Antibody design against a DUF7668 domain-containing protein

The target was a DUF7668 domain-containing protein from Alphaproteobacteria.

Target sequence: MTEVPVLKDADASHPVPTIWRSSLTHLVEMVAGMLPSEEPGPFAMDDLIRWRSNISRYGASIGGVPDESWETSVVQWMDGYWDVLVDLFSADGQRTDLVMSVQIFESESGYEFKVDSIHVP

Starting antibody Fv, with heavy and light chains each numbered sequentially: VH: EVQLVESGAEVKKPGSSVKVSCMASGGSFSDHTFSWVRQAPGQGLEWMGGIYPLKNMKNYAQKFQGRVTITADASTSTVYMELSSLRSEDTAVYYCARHGPPSEEDYSYFALGVWGQGTTVTVSS VL: QSALTQPASLSGSPGQSITISCSGSSSDLGKGNPVSWYQQHPGKAPKLIIYDDSKRPSGVSDRLSGSKSGTTASLTISGLQAEDEADYYCSSLLRILYFVFGGGTKLTVL

A model of the two together, with the target as the first chain:
Amino acid sequence: MTEVPVLKDADASHPVPTIWRSSLTHLVEMVAGMLPSEEPGPFAMDDLIRWRSNISRYGASIGGVPDESWETSVVQWMDGYWDVLVDLFSADGQRTDLVMSVQIFESESGYEFKVDSIHVP
Amino acid sequence: EVQLVESGAEVKKPGSSVKVSCMASGGSFSDHTFSWVRQAPGQGLEWMGGIYPLKNMKNYAQKFQGRVTITADASTSTVYMELSSLRSEDTAVYYCARHGPPSEEDYSYFALGVWGQGTTVTVSS
Amino acid sequence: QSALTQPASLSGSPGQSITISCSGSSSDLGKGNPVSWYQQHPGKAPKLIIYDDSKRPSGVSDRLSGSKSGTTASLTISGLQAEDEADYYCSSLLRILYFVFGGGTKLTVL
Repeated sequence: MTEVPVLKDADASHPVPTIWRSSLTHLVEMVAGMLPSEEPGPFAMDDLIRWRSNISRYGASIGGVPDESWETSVVQWMDGYWDVLVDLFSADGQRTDLVMSVQIFESESGYEFKVDSIHVP
Repeated sequence: EVQLVESGAEVKKPGSSVKVSCMASGGSFSDHTFSWVRQAPGQGLEWMGGIYPLKNMKNYAQKFQGRVTITADASTSTVYMELSSLRSEDTAVYYCARHGPPSEEDYSYFALGVWGQGTTVTVSS
Repeated sequence: QSALTQPASLSGSPGQSITISCSGSSSDLGKGNPVSWYQQHPGKAPKLIIYDDSKRPSGVSDRLSGSKSGTTASLTISGLQAEDEADYYCSSLLRILYFVFGGGTKLTVL
């Protein structure tokens, strides 16, 4: 397994750093409804309802994040935070048109993750 | 239905720069991704770079890193590609393309579904 | 950079099937990278004919089919017709906002 580093390159996007992948996977699982005992977690309930309604409208059922997602998911440094697009897959493992956009900030304890949107780019 | 209209043909001298525009109409702009692809005479397709205007995310093929700049203007629904330090080898047709299929029912960021008509750039000394 | 390898030219007779190969490295094709195919007639912009390895956009004939196995993607055209004479390109998405193209295949229908 090759480790993907964190980069502060404002001029181009890059593969998602390995150290963020478990946290990003957890956020996707929350949105997907796979962790009902933890809801609403870090989300406003209205955002969670809206995102799930949008996913349902496209006829997709979002599942976990397979290794295949990290081949196409990207991040870019925005001079103070990172913008991540996580490529979303259905519960049966099919690629969807949807991404989860996450903003990542440095903190004294590591990194803080803020889900911004779920959309089709 | 989305359409991409590119700016007109250009004739340039070596060492100069060219900026090609690509105006999108018939759909939303900022929440879609765009690419620039060129084709030299008698040659194949060559991906140059892409942009996601909503997030101002971009990437460039390594071959063009440092010479190409891709930008977007949401107020005019236009994507631009600027190529600097032109050489005769840069003579080509430059296509803009929007990611995803032409139909909103079949959105897909992982393919180039809508193409402009192409802009011929000729670099001659 | 990573280039996808296609045969430079292929030919076939009307009514027959032909398969165009597209091969790449593990990192360019072998890790679930979605593959797309483009058809280009002389003087025209490319047209998307296959996306996500095997899906057809609306309006593309079911005579065209795509598949992928390991580090090789394939485009098959059955019932070959004169209008299939064109250049064909495969492309792989390495990541969002990063594509690579194959070198292209000139298909001649004899």

All structures here came from a model, and the effects on binding were computed from them rather than measured.

The first round put alanine in place of heavy Ser108, in CDR-H3, and predicted binding was essentially unchanged. Both residues only grazed target Asp97, so the serine hydroxyl apparently contributed little. The starting design remained the template, the best design so far.

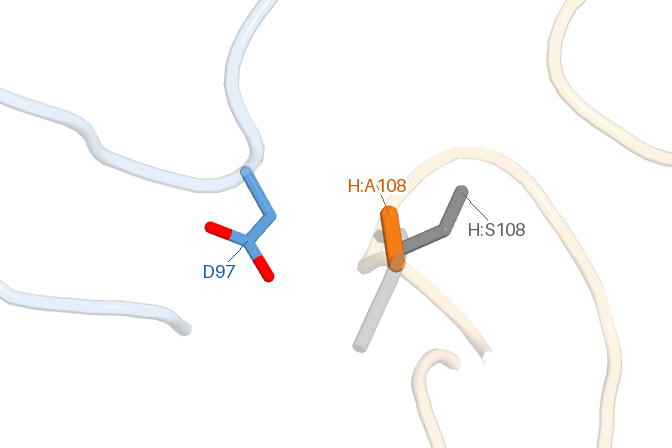
Alanine (orange) in place of heavy Ser108 (gray), with target Asp97 (blue). Here and below, any dashes link polar atoms that lie close in one sampled model; the text follows the consensus of the predictions, so the two can differ.

Round 2 tried arginine in place of heavy Met57, in CDR-H2. Predicted affinity fell sharply. Methionine had rested against target Gln76, Met78, Asp83 and Leu85, whereas the arginine variant could not be placed reliably. That partly hydrophobic surface may have been a poor home for a long, charged side chain.

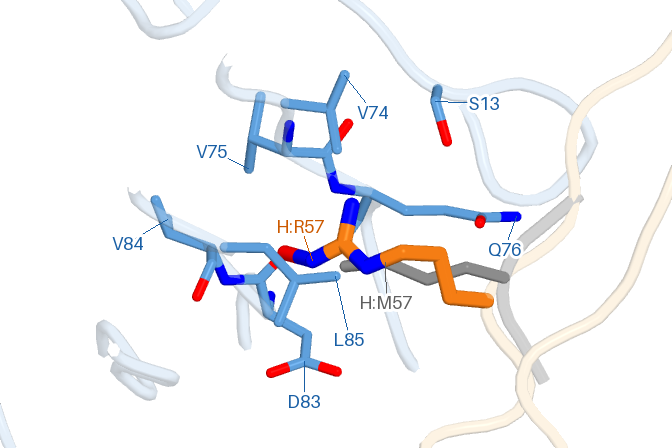
Arginine in place of heavy Met57, with target Val74, Gln76, Asp83 and Leu85.

With histidine in place of heavy Phe110 in round 3, predicted binding was improved. Phenylalanine at this CDR-H3 position had lain against target Arg95, and histidine reached target Asp97 as well. A polar ring plausibly suited this charged loop better, even though light Asp52 now sat near the similarly charged target Asp97. This design became the template.

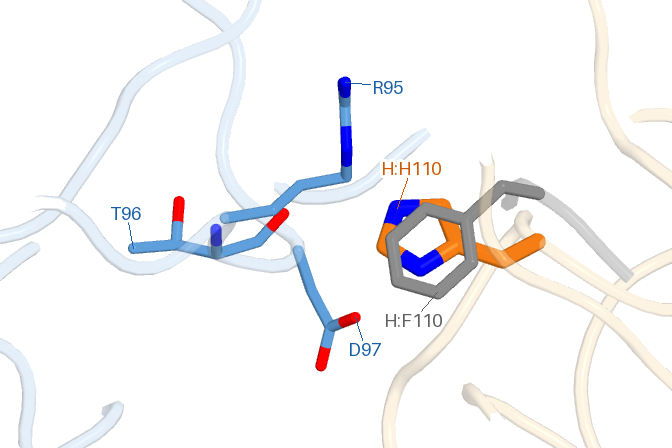
Histidine in place of heavy Phe110, with target Arg95, Thr96 and Asp97.

Round 4 combined proline in place of heavy Tyr107, in CDR-H3, with proline in place of light Leu94, in CDR-L3. The result was superior by the score. As before, heavy residue 107 leaned on target Val120 and light residue 94 only brushed target Glu71 and Thr72. Light Leu93 gained a backbone hydrogen bond to target Arg95, while heavy His110 lost contact with that arginine and heavy Tyr109 lost its hydrogen bond to target Asp87. Proline may have steadied the loops, but neither change was tested alone. Both entered the template.

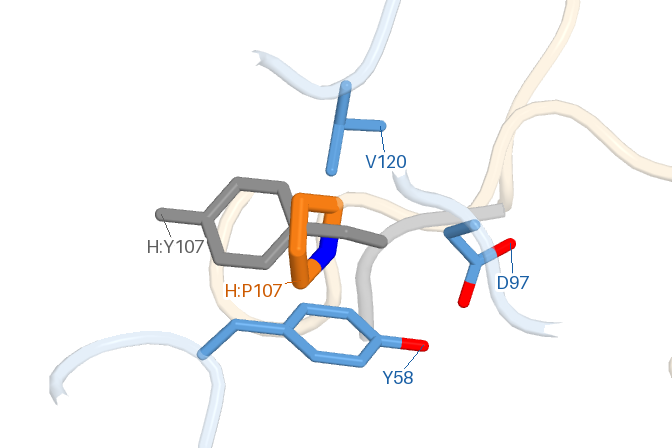
Proline in place of heavy Tyr107, with target Tyr58, Asp97 and Val120.

Lysine in place of heavy Tyr52 (CDR-H2) and arginine in place of light Pro34 (CDR-L1) made the round 5 design much less likely to bind, by the model. Tyrosine had covered target Leu85 and Pro121 and hydrogen-bonded to target His119, while lysine hardly reached the surface. The new arginine formed a salt bridge with target Asp97 and a hydrogen bond to the backbone of target Arg95. Losing the ring probably outweighed these gains, though the two effects were not separated.

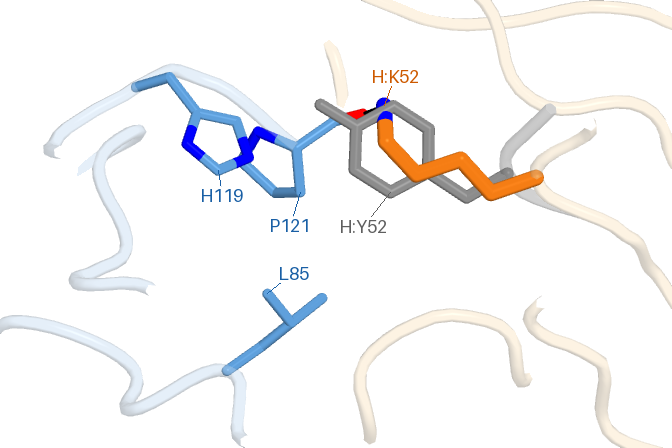
Lysine in place of heavy Tyr52, with target Leu85, His119 and Pro121.

In round 6, leucine in place of heavy Tyr109, in CDR-H3, reduced predicted binding. Tyrosine had packed against target Asp97 and Pro121. Leucine kept the proline contact but met the aspartate through a backbone hydrogen bond instead, suggesting that the broad ring filled this site better.

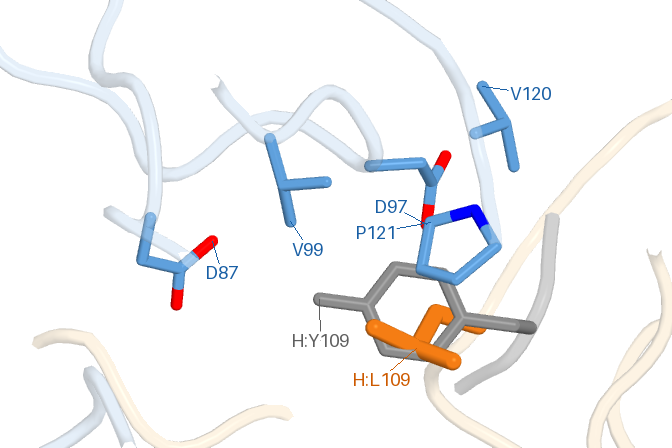
Leucine in place of heavy Tyr109, with target Asp87, Asp97 and Pro121.

Round 7 put isoleucine in place of light Leu93 and leucine in place of light Arg95, both in CDR-L3. The pair was far inferior by the score. Light residue 93 lost its backbone hydrogen bond to target Arg95, and heavy Asn59 lost a hydrogen bond to target Ser13. The new leucine still lay against target Thr72 and Val74. Either isoleucine's branching near the backbone or the missing charge could have been responsible.

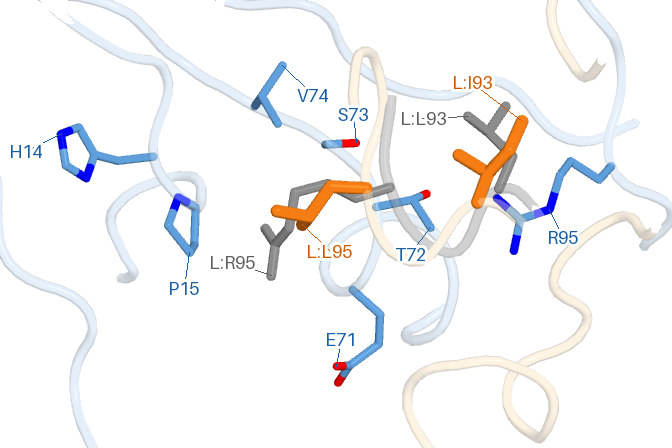
Isoleucine in place of light Leu93 and leucine in place of light Arg95, with target Thr72, Val74 and Arg95.

Isoleucine in place of heavy Lys55, in CDR-H2, followed in round 8, and predicted affinity fell steeply. Lysine had formed salt bridges with target Asp83 and Asp116 and a hydrogen bond with target Ser101. Isoleucine merely rested on target Asp83 and Leu85, presumably leaving the acidic patch without a countercharge.

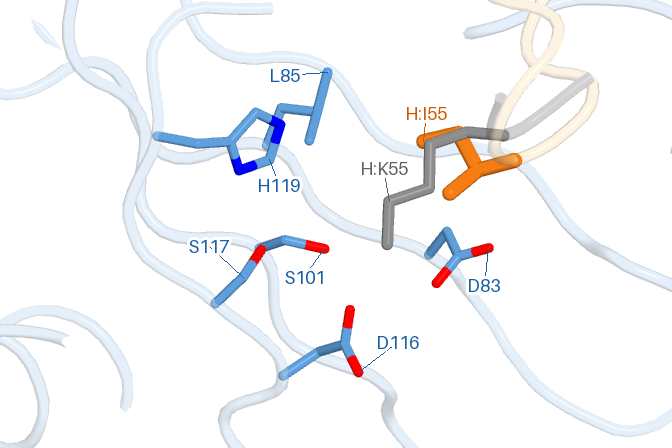
Isoleucine in place of heavy Lys55, with target Asp83, Leu85, Ser101 and Asp116.

Serine in place of heavy Asn59, in CDR-H2, left predicted binding about the same in round 9. Each residue hydrogen-bonded to target Ser13, so either small polar side chain seemed adequate. The template kept asparagine.

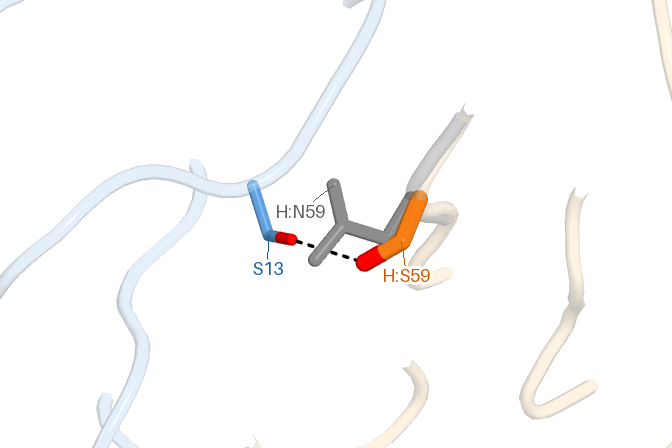
Serine in place of heavy Asn59, with target Ser13.

Round 10 paired tyrosine in place of light Gly32, in CDR-L1, with alanine in place of light Arg95. Predicted binding was greatly reduced. Tyrosine preserved the backbone hydrogen bond to target Arg95 and added contact with target Glu68 and Phe89, while alanine touched target Thr72 but no longer reached Val74. The cost may have come from shortening the arginine, giving up glycine's flexibility, or both.

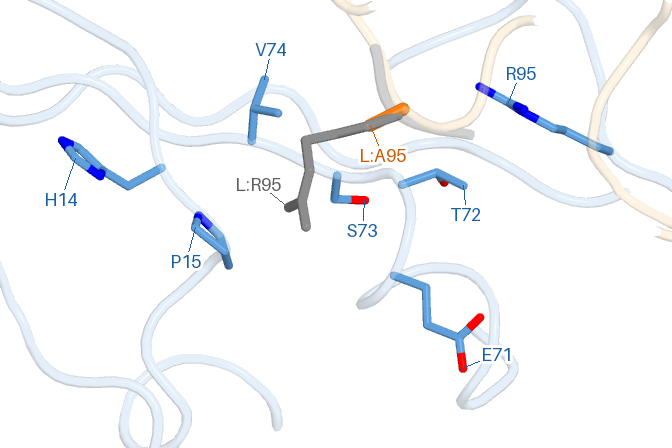
Alanine in place of light Arg95, with target Glu71, Thr72 and Val74.

With lysine in place of heavy Ser108 in round 11, predicted affinity held roughly steady. In this template, serine hydrogen-bonded to target Asp97. Lysine formed a salt bridge there and a hydrogen bond to target Tyr58, and heavy Asp106 and light Asp52 no longer crowded the target aspartate. These seemingly favorable contacts did not explain the flat result, and serine stayed.

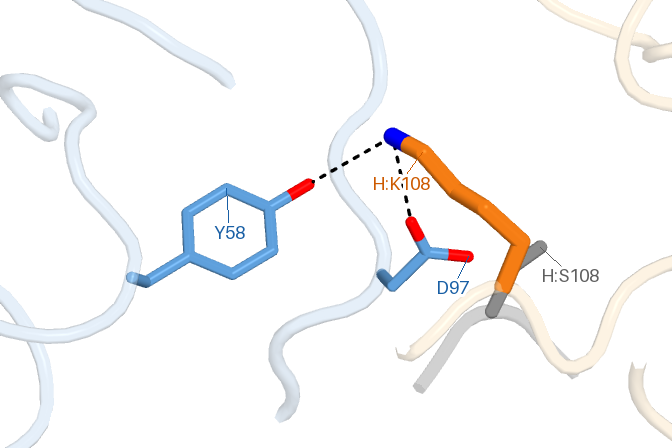
Lysine in place of heavy Ser108, with target Tyr58 and Asp97.

Round 12 tested phenylalanine in place of heavy Lys55. By the model, this design was far less likely to bind. The ring settled against target Asp83 and His119, but the salt bridges and the hydrogen bond to target Ser101 disappeared. As with isoleucine, nonpolar contact seemed no substitute for charge pairing.

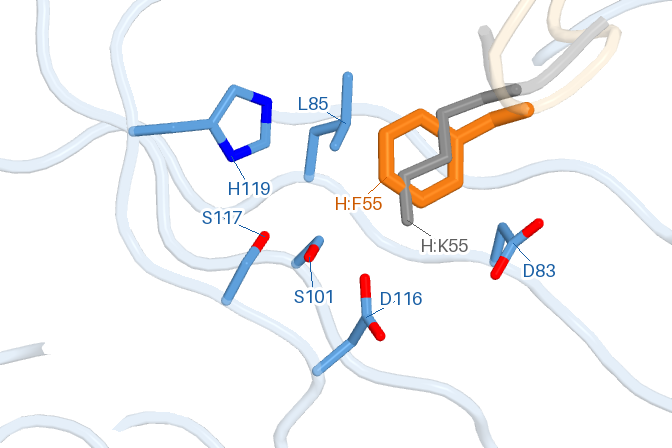
Phenylalanine in place of heavy Lys55, with target Asp83, Ser101, Asp116 and His119.

In round 13, phenylalanine went in place of light Leu93, and predicted affinity rose. The backbone hydrogen bond to target Arg95 survived, and the new residue also packed against that arginine. Aromatic rings pair well with arginine's flat, cationic end, which may explain the gain. Elsewhere, heavy Met57 traded target Met78 and Asp83 for Val74 and Val75. The change joined the template.

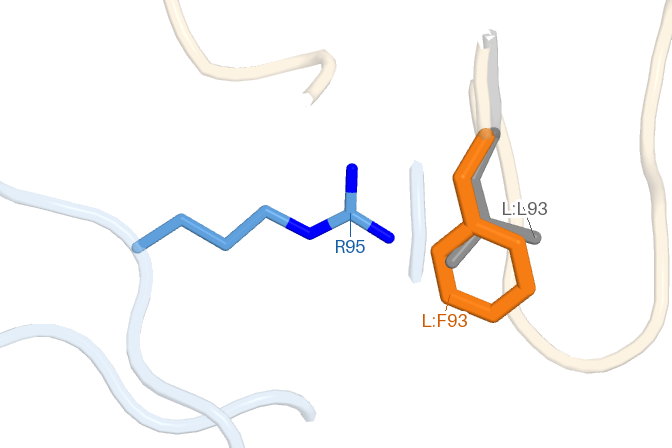
Phenylalanine in place of light Leu93, with target Arg95.

Glutamine in place of light Phe93, together with lysine in place of light Arg95, strongly reduced predicted binding in round 14. Glutamine only skimmed target Arg95, losing both the packing and the backbone hydrogen bond. Lysine retained the charge and the contact with target Thr72 but lost Val74, and heavy Pro107 came away from target Val120. Either change could have driven the decline.

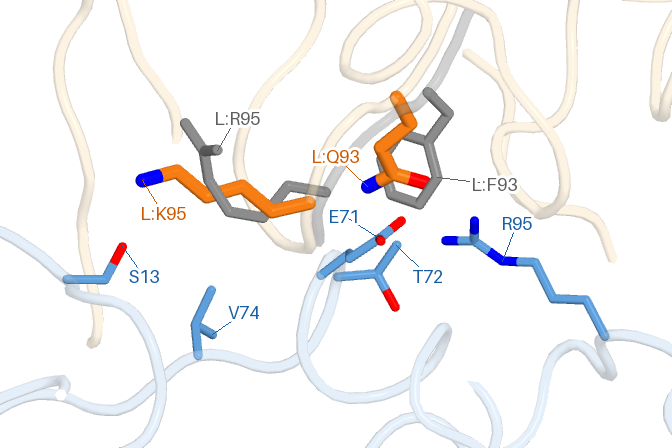
Glutamine in place of light Phe93 and lysine in place of light Arg95, with target Thr72, Val74 and Arg95.

Round 15 introduced asparagine in place of heavy Ser108 and tyrosine in place of light Ile96, in CDR-L3. By the score, the design was much inferior, and the model found no dependable binding arrangement. Isoleucine had nestled against target Val74, Leu85 and Asp87, its backbone hydrogen-bonded to that of target Thr72. Since heavy position 108 had tolerated alanine and lysine, the bulky tyrosine was the likelier cause, though it was not tested alone.

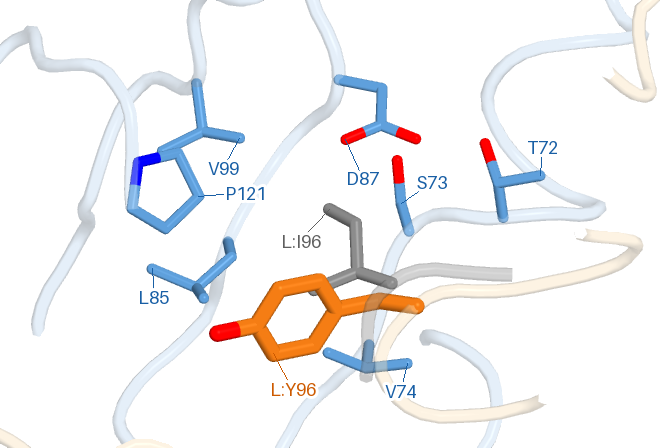
Tyrosine in place of light Ile96, with target Thr72, Val74, Leu85 and Asp87.

Arginine in place of heavy Lys55 left predicted binding essentially unchanged in round 16. It preserved the salt bridges to target Asp83 and Asp116 and the hydrogen bond to Ser101, and added a hydrogen bond to target Ser117. Set beside isoleucine and phenylalanine, this suggested that positive charge was what mattered here. The template kept lysine.

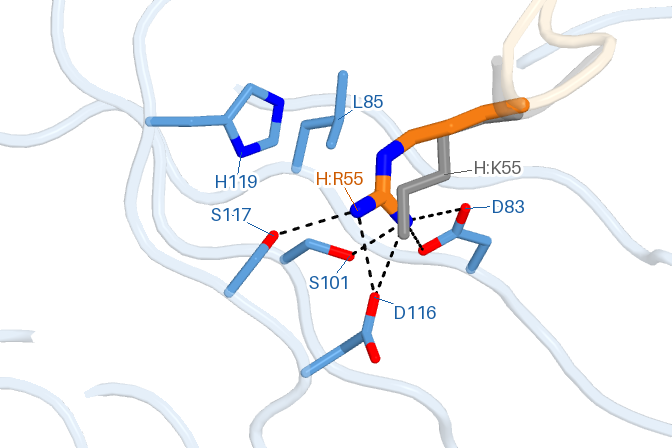
Arginine in place of heavy Lys55, with target Asp83, Ser101, Asp116 and Ser117.

The best design overall was the template from round 13, carrying heavy Pro107 and His110 and light Phe93 and Pro94. Its predicted binding was greatly improved over the start, and its interface was modelled with confidence.

Final sequence: VH: EVQLVESGAEVKKPGSSVKVSCMASGGSFSDHTFSWVRQAPGQGLEWMGGIYPLKNMKNYAQKFQGRVTITADASTSTVYMELSSLRSEDTAVYYCARHGPPSEEDPSYHALGVWGQGTTVTVSS VL: QSALTQPASLSGSPGQSITISCSGSSSDLGKGNPVSWYQQHPGKAPKLIIYDDSKRPSGVSDRLSGSKSGTTASLTISGLQAEDEADYYCSSFPRILYFVFGGGTKLTVL

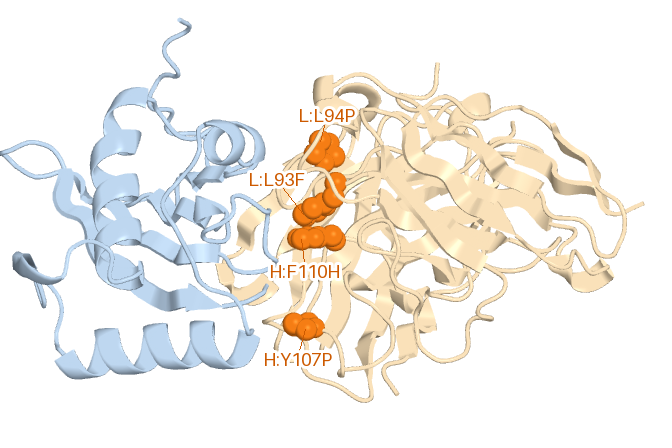
The whole final complex, with the target pale blue, the binder pale orange and side chains that differ from the start as orange spheres.

In CDR-H2, the predictions favored lysine or arginine at heavy position 55, facing target Asp83 and Asp116, and went strongly against nonpolar replacements. They also favored keeping heavy Tyr52, heavy Met57 and light Ile96 around target Leu85. Designs that brought positive charge to the first two or a large ring to the third fared far worse, although only the methionine was changed alone.

Around target Arg95 and Asp97, the predictions favored rings: phenylalanine at light 93 against the arginine, histidine at heavy 110, which hydrogen-bonded to the aspartate in the final model, and tyrosine rather than leucine at heavy 109. Prolines at heavy 107 and light 94 helped as a pair. Light Arg95, lying across target Thr72 and Val74, appeared worth keeping, since every design that replaced it had much lower predicted affinity, though each carried a second change. Heavy positions 59 and 108 accepted some substitutions, and an added salt bridge at 108 brought no predicted gain.